# Designing a helical minibinder against the bS18-alanine N-acetyltransferase of *Acetobacter*

## The chemical problem of the site

The target was the [ribosomal protein bS18]-alanine N-acetyltransferase from *Acetobacter*; the sequence shown may be one domain of it. The site is difficult because it mixes characters. Exposed aromatic and aliphatic side chains invite nonpolar packing, but acids and arginines lie close by, so a binder must bury greasy surface without leaving charges badly matched.

All structures and effects reported here were computed, by comparing a model's predictions for each complex, and none was measured.

Target sequence: MSASQDITEAGPEFCEVYAAIHAESFEGSERWSASAFRSFLEMPRTLSLIASQDNEPTGFILARLAGDEAEILTLAVSRTFRRRGVAMALLRALRNRLENLNTTQLFLEVSARNEPAKALYLAADFEKIGTRPRYYADGSDADIMIWMT

Starting design, a 74-residue minibinder: MITARELLEQLDAAGAEQMREIVERFLDFIKDDTSEEAEYAKERVIRHQFEPGMRHFLRKFIRAYLLQLIEEER

On the target, Trp32, Ala36, Phe40 and Leu73 formed much of the nonpolar surface. Glu71 and Glu109 supplied negative charge, and Arg64, Arg132 and Arg134 positive charge. The binder met this surface mainly with helix 4, supported by helix 3 and the start of helix 2. Each candidate below was built on the best design so far.

## Helix 4 and the loop before it

The first candidate carried p.Glu71Gln, near the end of helix 4, and the edit is predicted to be tolerated. Glu71 of the binder had only slight contact with target Arg45 and Gly67, whereas Gln71 packed against target Ala66 and Gly67. The loose original contact may explain why removing the charge cost little. The starting design was kept.

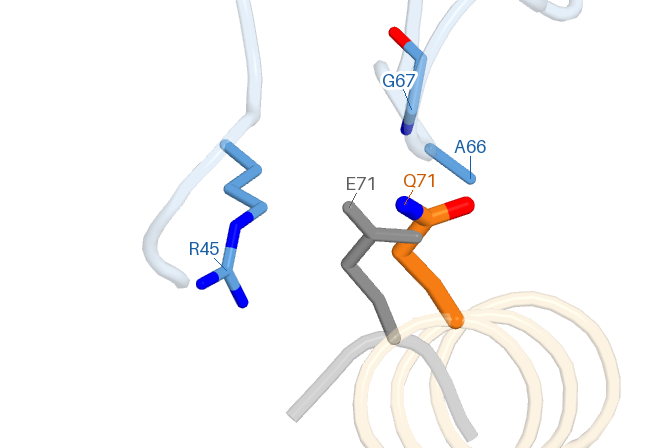
Close-up of p.Glu71Gln, with the old side chain in gray, the new one in orange and target residues Arg45, Ala66 and Gly67 in blue. Dashes in these pictures mark polar contacts in a single prediction; the text follows the consensus of the predictions, so the two can differ.

The next candidate, p.Lys60Phe, is predicted to be damaging. Lys60 lay against target Trp32, Phe40 and Leu73 while forming salt bridges with target Glu71 and Glu109. With Phe60 the model could not place the binder confidently, so no new contacts can be read. Phenylalanine suits the nonpolar neighbors but cannot answer the two acids, which is a likely reason for the loss. The edit was dropped.

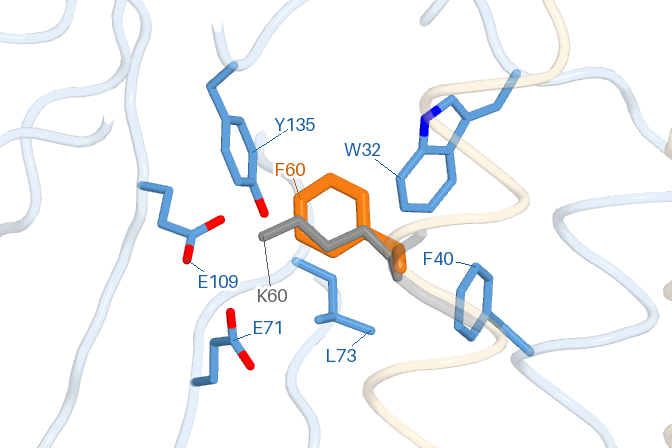
Close-up of p.Lys60Phe with target residues Trp32, Phe40, Glu71, Leu73, Glu109 and Tyr135.

In the loop before helix 4, p.Gly53Leu is predicted to bind more weakly. Gly53 sat lightly beside target Gly28, Ser29 and Arg31. The leucine variant had no reliable placement; perhaps the larger side chain was hard to fit where glycine had been. The starting design remained the reference.

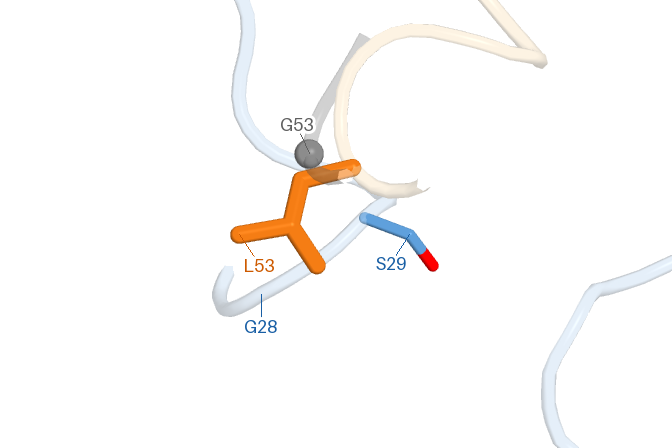
Close-up of p.Gly53Leu, the variant laid onto the earlier design's pose, with target residues Gly28 and Ser29.

## The aromatic face of helix 4 and its neighbors

Phe57 packed on target Trp32, Ala36, Ser39 and Phe40. The candidate p.Phe57Met is predicted to be tolerated. Met57 kept all of these contacts except Ser39, plausibly because it is also large and nonpolar. Elsewhere, binder Asp12 gained a salt bridge with target Arg132 and His48 packed on Ser35, while His56 lost its hydrogen bond to Trp32 and Arg63 its packing on Phe107. The edit was not carried forward.

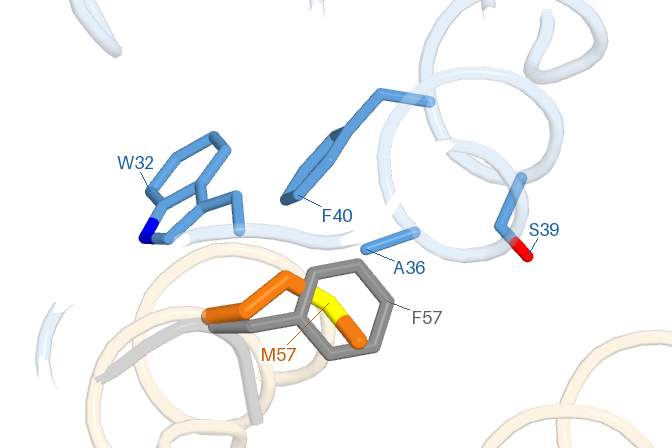
Close-up of p.Phe57Met with target residues Trp32, Ala36, Ser39 and Phe40.

A more drastic truncation, p.Phe57Ala, is likewise predicted to be tolerated. Ala57 reached only target Trp32. Binder Asp12 and Arg44 gained salt bridges with target Arg132 and Glu42, and Ala16 packed on Ala137. In exchange, Tyr40 lost its hydrogen bond to Glu42, Arg63 its packing on Phe107 and Ala64 its packing on Met43. The new contacts may have offset the lost ones. Phe57 stayed in the best design so far.

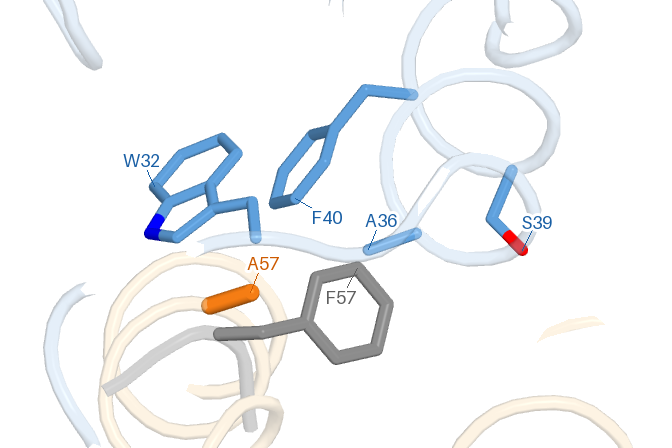
Close-up of p.Phe57Ala with target residues Trp32, Ala36, Ser39 and Phe40.

One helical turn on, Phe61 packed on target Ser39, Phe40 and Met43. The edit p.Phe61Ile is predicted to be damaging, and the model gave no dependable placement for the complex. Isoleucine is nonpolar but smaller and not aromatic, so it may fill this surface less well. Phe61 was retained.

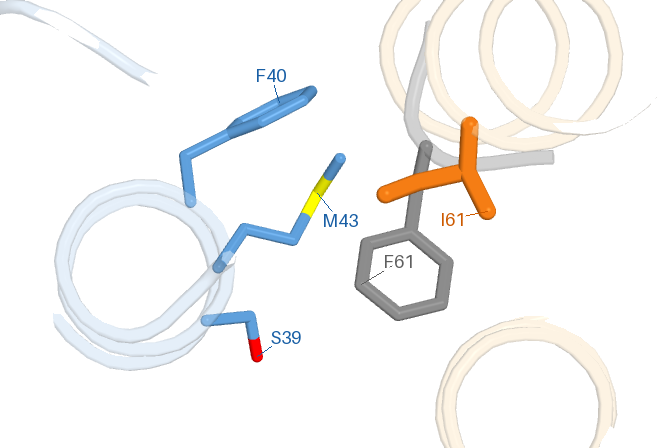
Close-up of p.Phe61Ile with target residues Ser39, Phe40 and Met43.

The candidate p.Arg63Val is predicted to bind more weakly. Arg63 formed a salt bridge with target Glu71 and packed on Phe107, although it also lay near the like-charged Arg132. The valine complex could not be placed with confidence. A possible reason is that valine puts an uncharged, nonpolar side chain among charged target residues. The design was left unchanged.

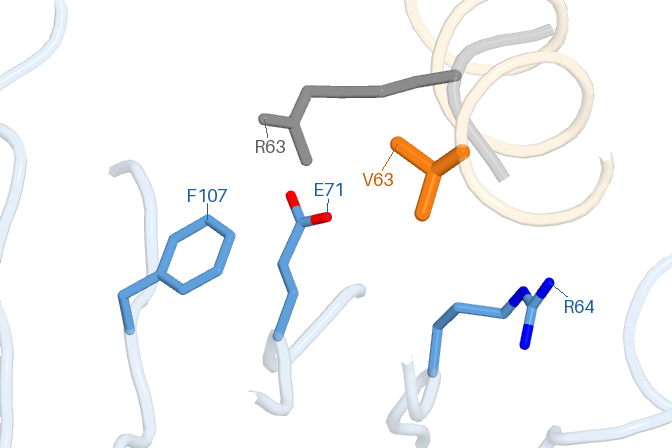
Close-up of p.Arg63Val, the variant laid onto the earlier design's pose, with target residues Arg64, Glu71 and Phe107.

At the edge of the interface, p.Gln68Met is predicted to be tolerated. Gln68 had only glancing contact with target Met43, Pro44, Arg45 and Arg64, and Met68 kept equally light contact with Pro44 and Arg64. Asp12 gained a salt bridge with Arg132, and Tyr65 packed on Met43. So peripheral a position probably has little influence. Gln68 was kept.

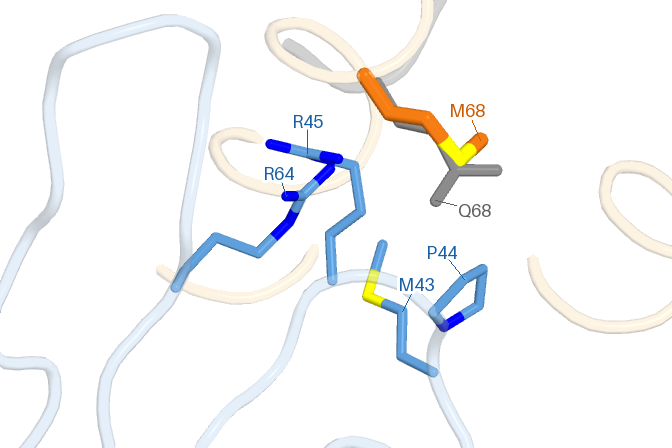
Close-up of p.Gln68Met with target residues Met43, Pro44, Arg45 and Arg64.

Position 61 was then revisited with p.Phe61Val, which is predicted to be damaging. Again the packing of Phe61 on target Ser39, Phe40 and Met43 was replaced by a complex without a trustworthy pose. As with isoleucine, the smaller aliphatic side chain may leave this surface poorly covered. The starting design still stood.

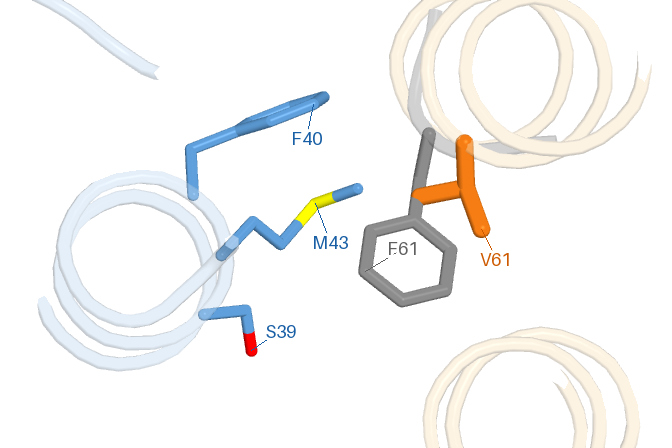
Close-up of p.Phe61Val with target residues Ser39, Phe40 and Met43.

## From the helix 1–2 loop to the far side of helix 4

In the loop between helices 1 and 2, p.Gly15Pro is predicted to be advantageous. Gly15 had been only loosely in touch with target Arg134 and Tyr135, whereas Pro15 packed on Arg134. The added side-chain surface is a plausible source of the gain. This candidate became the best design so far, and Pro15 was carried forward.

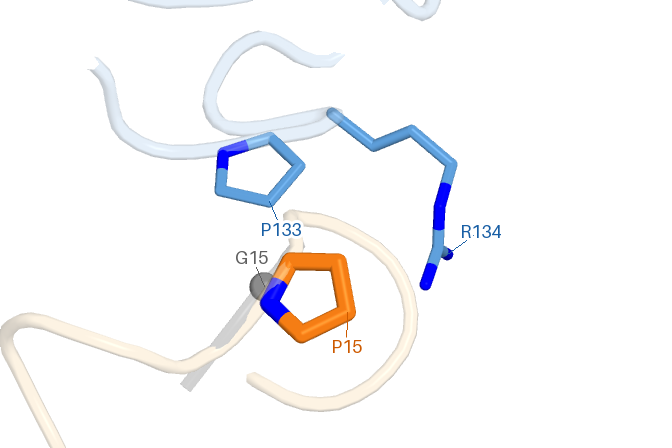
Close-up of p.Gly15Pro with target residues Pro133 and Arg134.

In helix 2, p.Val23Ile is predicted to be tolerated. Neither Val23 nor Ile23 had a steady contact with the target, which fits the absence of a clear effect. The edit was not adopted.

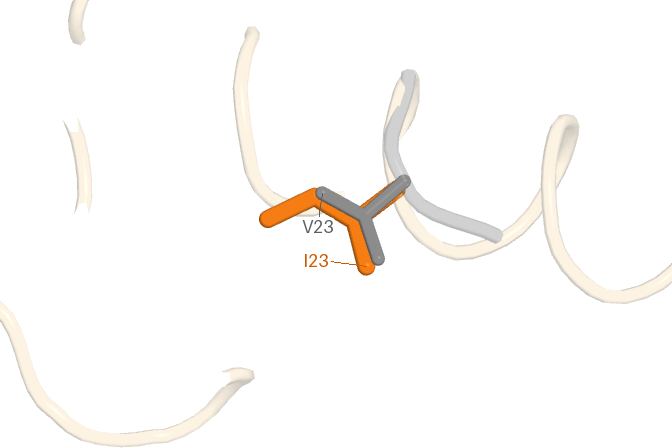
Close-up of p.Val23Ile, with no target residue close enough to be drawn.

On helix 4, p.Arg59Ile is predicted to be damaging. The side chain of Arg59 hydrogen-bonded to the backbone of target Tyr135 and packed on that residue; Ile59 kept only the packing. Binder Arg55 took up a hydrogen bond to the Tyr135 backbone and His56 gained one to Glu30, but Ala16 lost its packing on Tyr136. Isoleucine's side chain cannot hydrogen-bond, and the substitute bonds apparently did not compensate. Arg59 was retained.

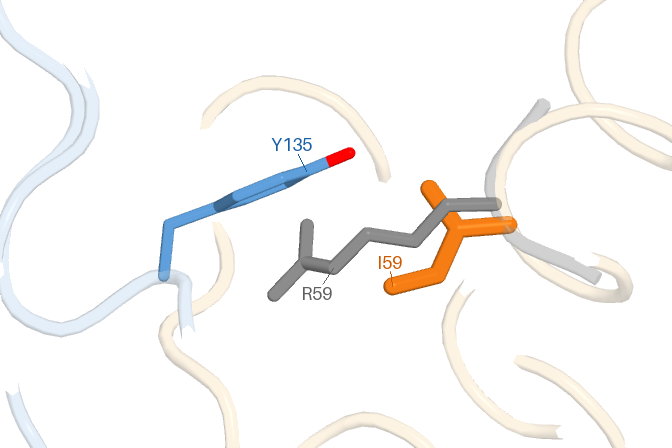
Close-up of p.Arg59Ile with target residue Tyr135.

## The center of helix 4 and its flanks

The double candidate p.Phe57Arg + p.Phe61Tyr is predicted to be strongly damaging. Both phenylalanines had packed on the target's nonpolar patch, and the model found no reliable placement once they were replaced. Adding a charge and a hydroxyl group to this region may have been unfavorable, but the two edits were not separated. Neither was kept.

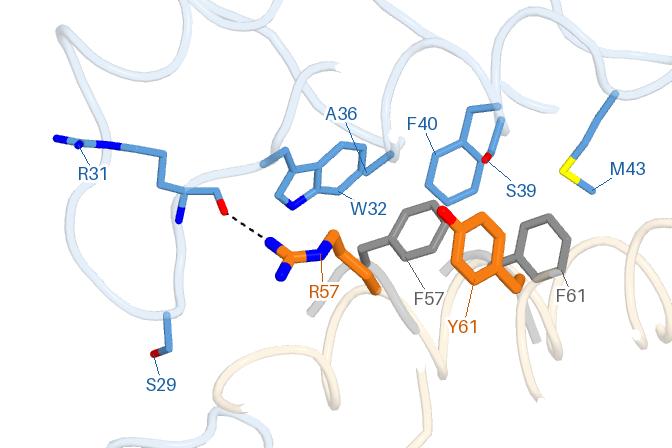
Close-up of p.Phe57Arg + p.Phe61Tyr with target residues Ser29, Arg31, Trp32, Ala36, Ser39, Phe40 and Met43.

The charge reversal p.Arg63Glu is predicted to be advantageous. Glu63 gave up the salt bridge with target Glu71 and stood near two like charges, Glu71 and Glu109. Met54 gained packing on Ser33 and Leu67 on Arg64, while Asp12 lost a backbone hydrogen bond to Arg132 and Ala64 its packing on Arg64. These contacts do not explain the improvement. Glu63 was nevertheless carried forward, alongside Pro15.

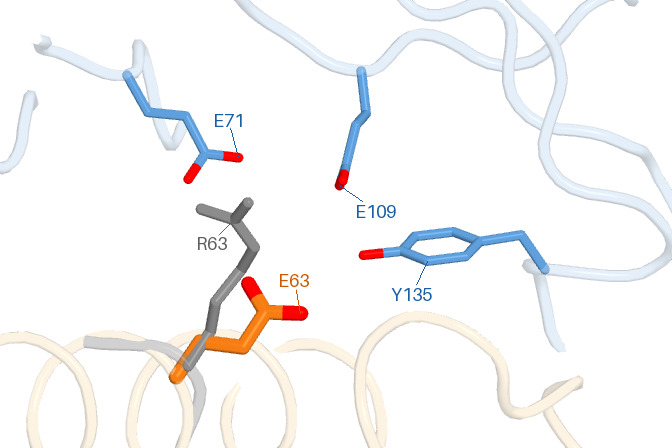
Close-up of p.Arg63Glu with target residues Glu71, Glu109 and Tyr135.

The next candidate combined p.Met54Gln + p.Leu67Val and is predicted to bind more tightly. Met54 had packed on target Ser33 and Ala36; the side chain of Gln54 instead hydrogen-bonded to the backbone of Arg31. Val67 kept the packing on Arg64 but lost that on Ala66. His48 gained packing on Ser35, while binder Glu71 lost a salt bridge with Arg45 and a hydrogen bond to the Gly67 backbone. The new hydrogen bond may have helped, but the contributions of the two edits cannot be told apart. Both entered the best design so far.

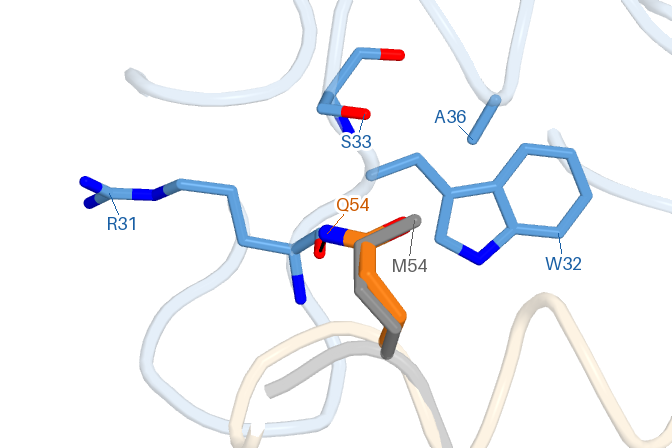
Close-up of p.Met54Gln with target residues Arg31, Trp32, Ser33 and Ala36.

The candidate p.Ala64Gly is predicted to be damaging. Ala64 packed on target Met43, while Gly64 made only faint contact with Met43 and Arg64. The backbone of Lys60 gained a hydrogen bond to Arg64, but its charge now lay near that arginine. Phe61 lost its packing on Ser39, and Val67 its packing on Arg64. Losing even a methyl group may matter in such close packing. Ala64 was kept.

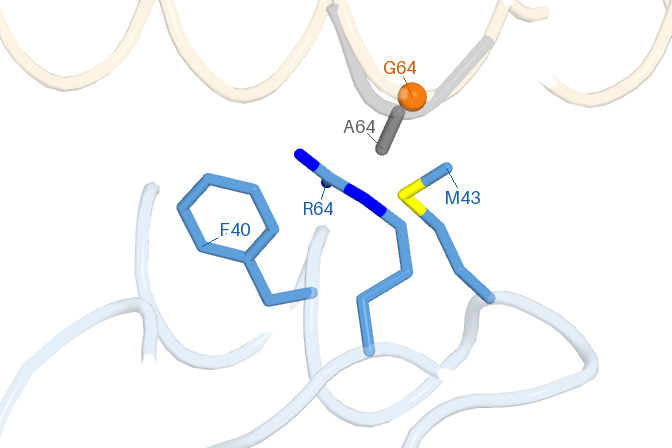
Close-up of p.Ala64Gly with target residues Phe40, Met43 and Arg64.

## The helix starts and the charged center

The pair p.Ala16Lys + p.His56Gln is predicted to be strongly damaging. Ala16, in helix 2, lost a backbone-to-backbone hydrogen bond with target Arg134, although Lys16 packed on Tyr136 and Ala137. At the start of helix 4, Gln56 kept the hydrogen bond to Trp32 but not the backbone pairing with Ser29 or the packing on Glu30 and Trp32. Pro15, Arg59 and Glu63 also lost contacts with Arg134, Tyr135 and Arg64. The loss of two backbone pairings is a plausible cause, but blame cannot be divided between the edits. Both were rejected.

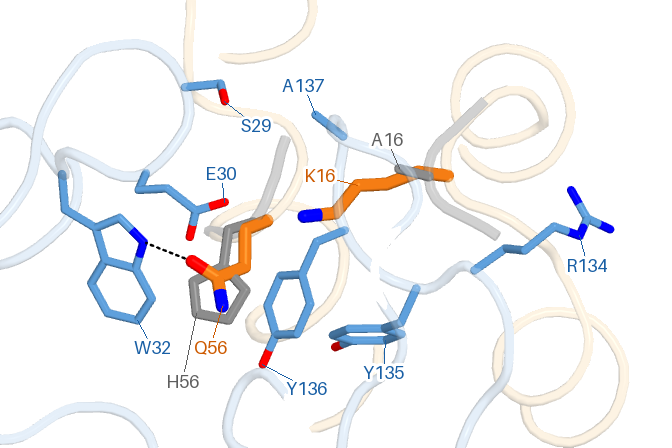
Close-up of p.Ala16Lys + p.His56Gln with target residues Ser29, Glu30, Trp32, Arg134, Tyr135, Tyr136 and Ala137.

By itself, p.His56Asp is predicted to be tolerated. Asp56 preserved the backbone pairing with target Ser29, the packing on Glu30 and the hydrogen bond to Trp32, but lost the packing on Trp32 and brought a like charge near Glu30. Lys60 exchanged its salt bridge with Glu71 for a hydrogen bond to the Leu73 backbone. The preserved contacts may account for the small effect. His56 remained.

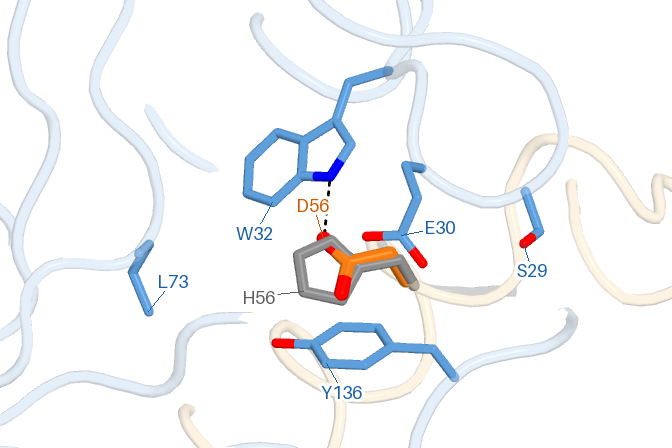
Close-up of p.His56Asp with target residues Ser29, Glu30, Trp32, Leu73 and Tyr136.

Finally, p.Glu63Arg restored the original residue and is predicted to be advantageous in the altered background. Glu63 had bridged to target Arg64 but sat near Glu71 and Glu109. Arg63 regained the salt bridge with Glu71 and the packing on Phe107, again close to Arg132. Ala64 shifted its packing from Met43 to Phe40 and Arg64, and Val67 lost its contact with Arg64. Better charge matching with Glu71 is a reasonable inference, but since the opposite edit had also been favored earlier, the preference appears to depend on the surrounding sequence. Arg63 was adopted.

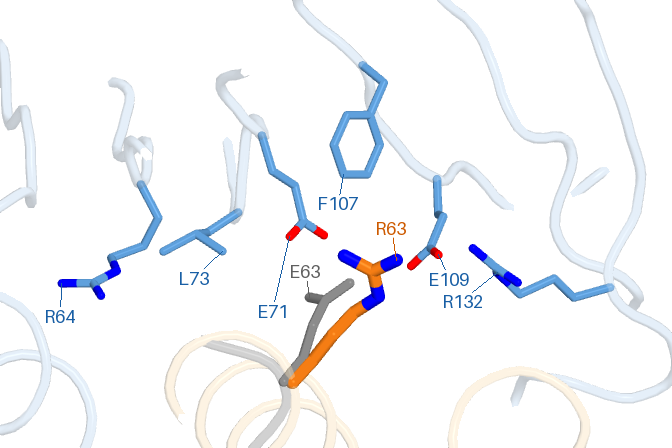
Close-up of p.Glu63Arg with target residues Arg64, Glu71, Leu73, Phe107, Glu109 and Arg132.

## The resulting interface

This last candidate was the best overall. It differs from the starting design by p.Gly15Pro + p.Met54Gln + p.Leu67Val, and is predicted to bind much more tightly than that design.

Final design: MITARELLEQLDAAPAEQMREIVERFLDFIKDDTSEEAEYAKERVIRHQFEPGQRHFLRKFIRAYLVQLIEEER

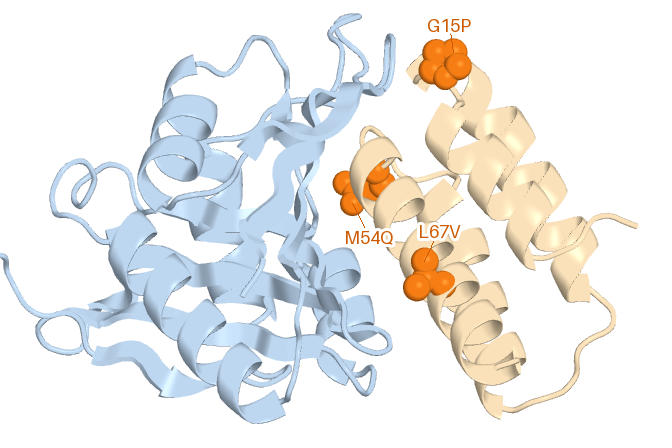
The whole final complex, with the target in pale blue, the binder in pale orange and the side chains that differ from the start as orange spheres.

## What this target wants from a binder

The predictions favor a helix 4 that combines aromatic packing with well-placed positive charge. Position 61 calls for phenylalanine against Ser39, Phe40 and Met43; isoleucine and valine are both predicted to be damaging. Position 57 is more forgiving, since methionine and alanine were tolerated. Arginine at 57 and tyrosine at 61 were tried only together, so the strong predicted loss cannot be assigned to either.

Lys60 suits its mixed surroundings, reaching Glu71 and Glu109 while packing on nonpolar neighbors, and phenylalanine is a poor substitute. Arg59 is favored for its hydrogen bond to the Tyr135 backbone. Position 63 appears to need a charged residue: valine was damaging, whereas the preferred sign changed with the background, ending with arginine.

Small residues matter where space seems limited. The predictions favor glycine over leucine at 53 and alanine over glycine at 64. Proline is preferred at 15, beside Arg134. Glutamine at 54 and valine at 67 are supported as a pair, not individually.

At the helix starts, it seems prudent to preserve the backbone pairings of residue 16 with Arg134 and residue 56 with Ser29. Aspartate at 56 kept its pairing and was tolerated; lysine at 16 and glutamine at 56 were damaging together, with their separate effects unknown. The single edits tried at 23, 68 and 71 made little predicted difference, so these positions offer freedom but little evident leverage.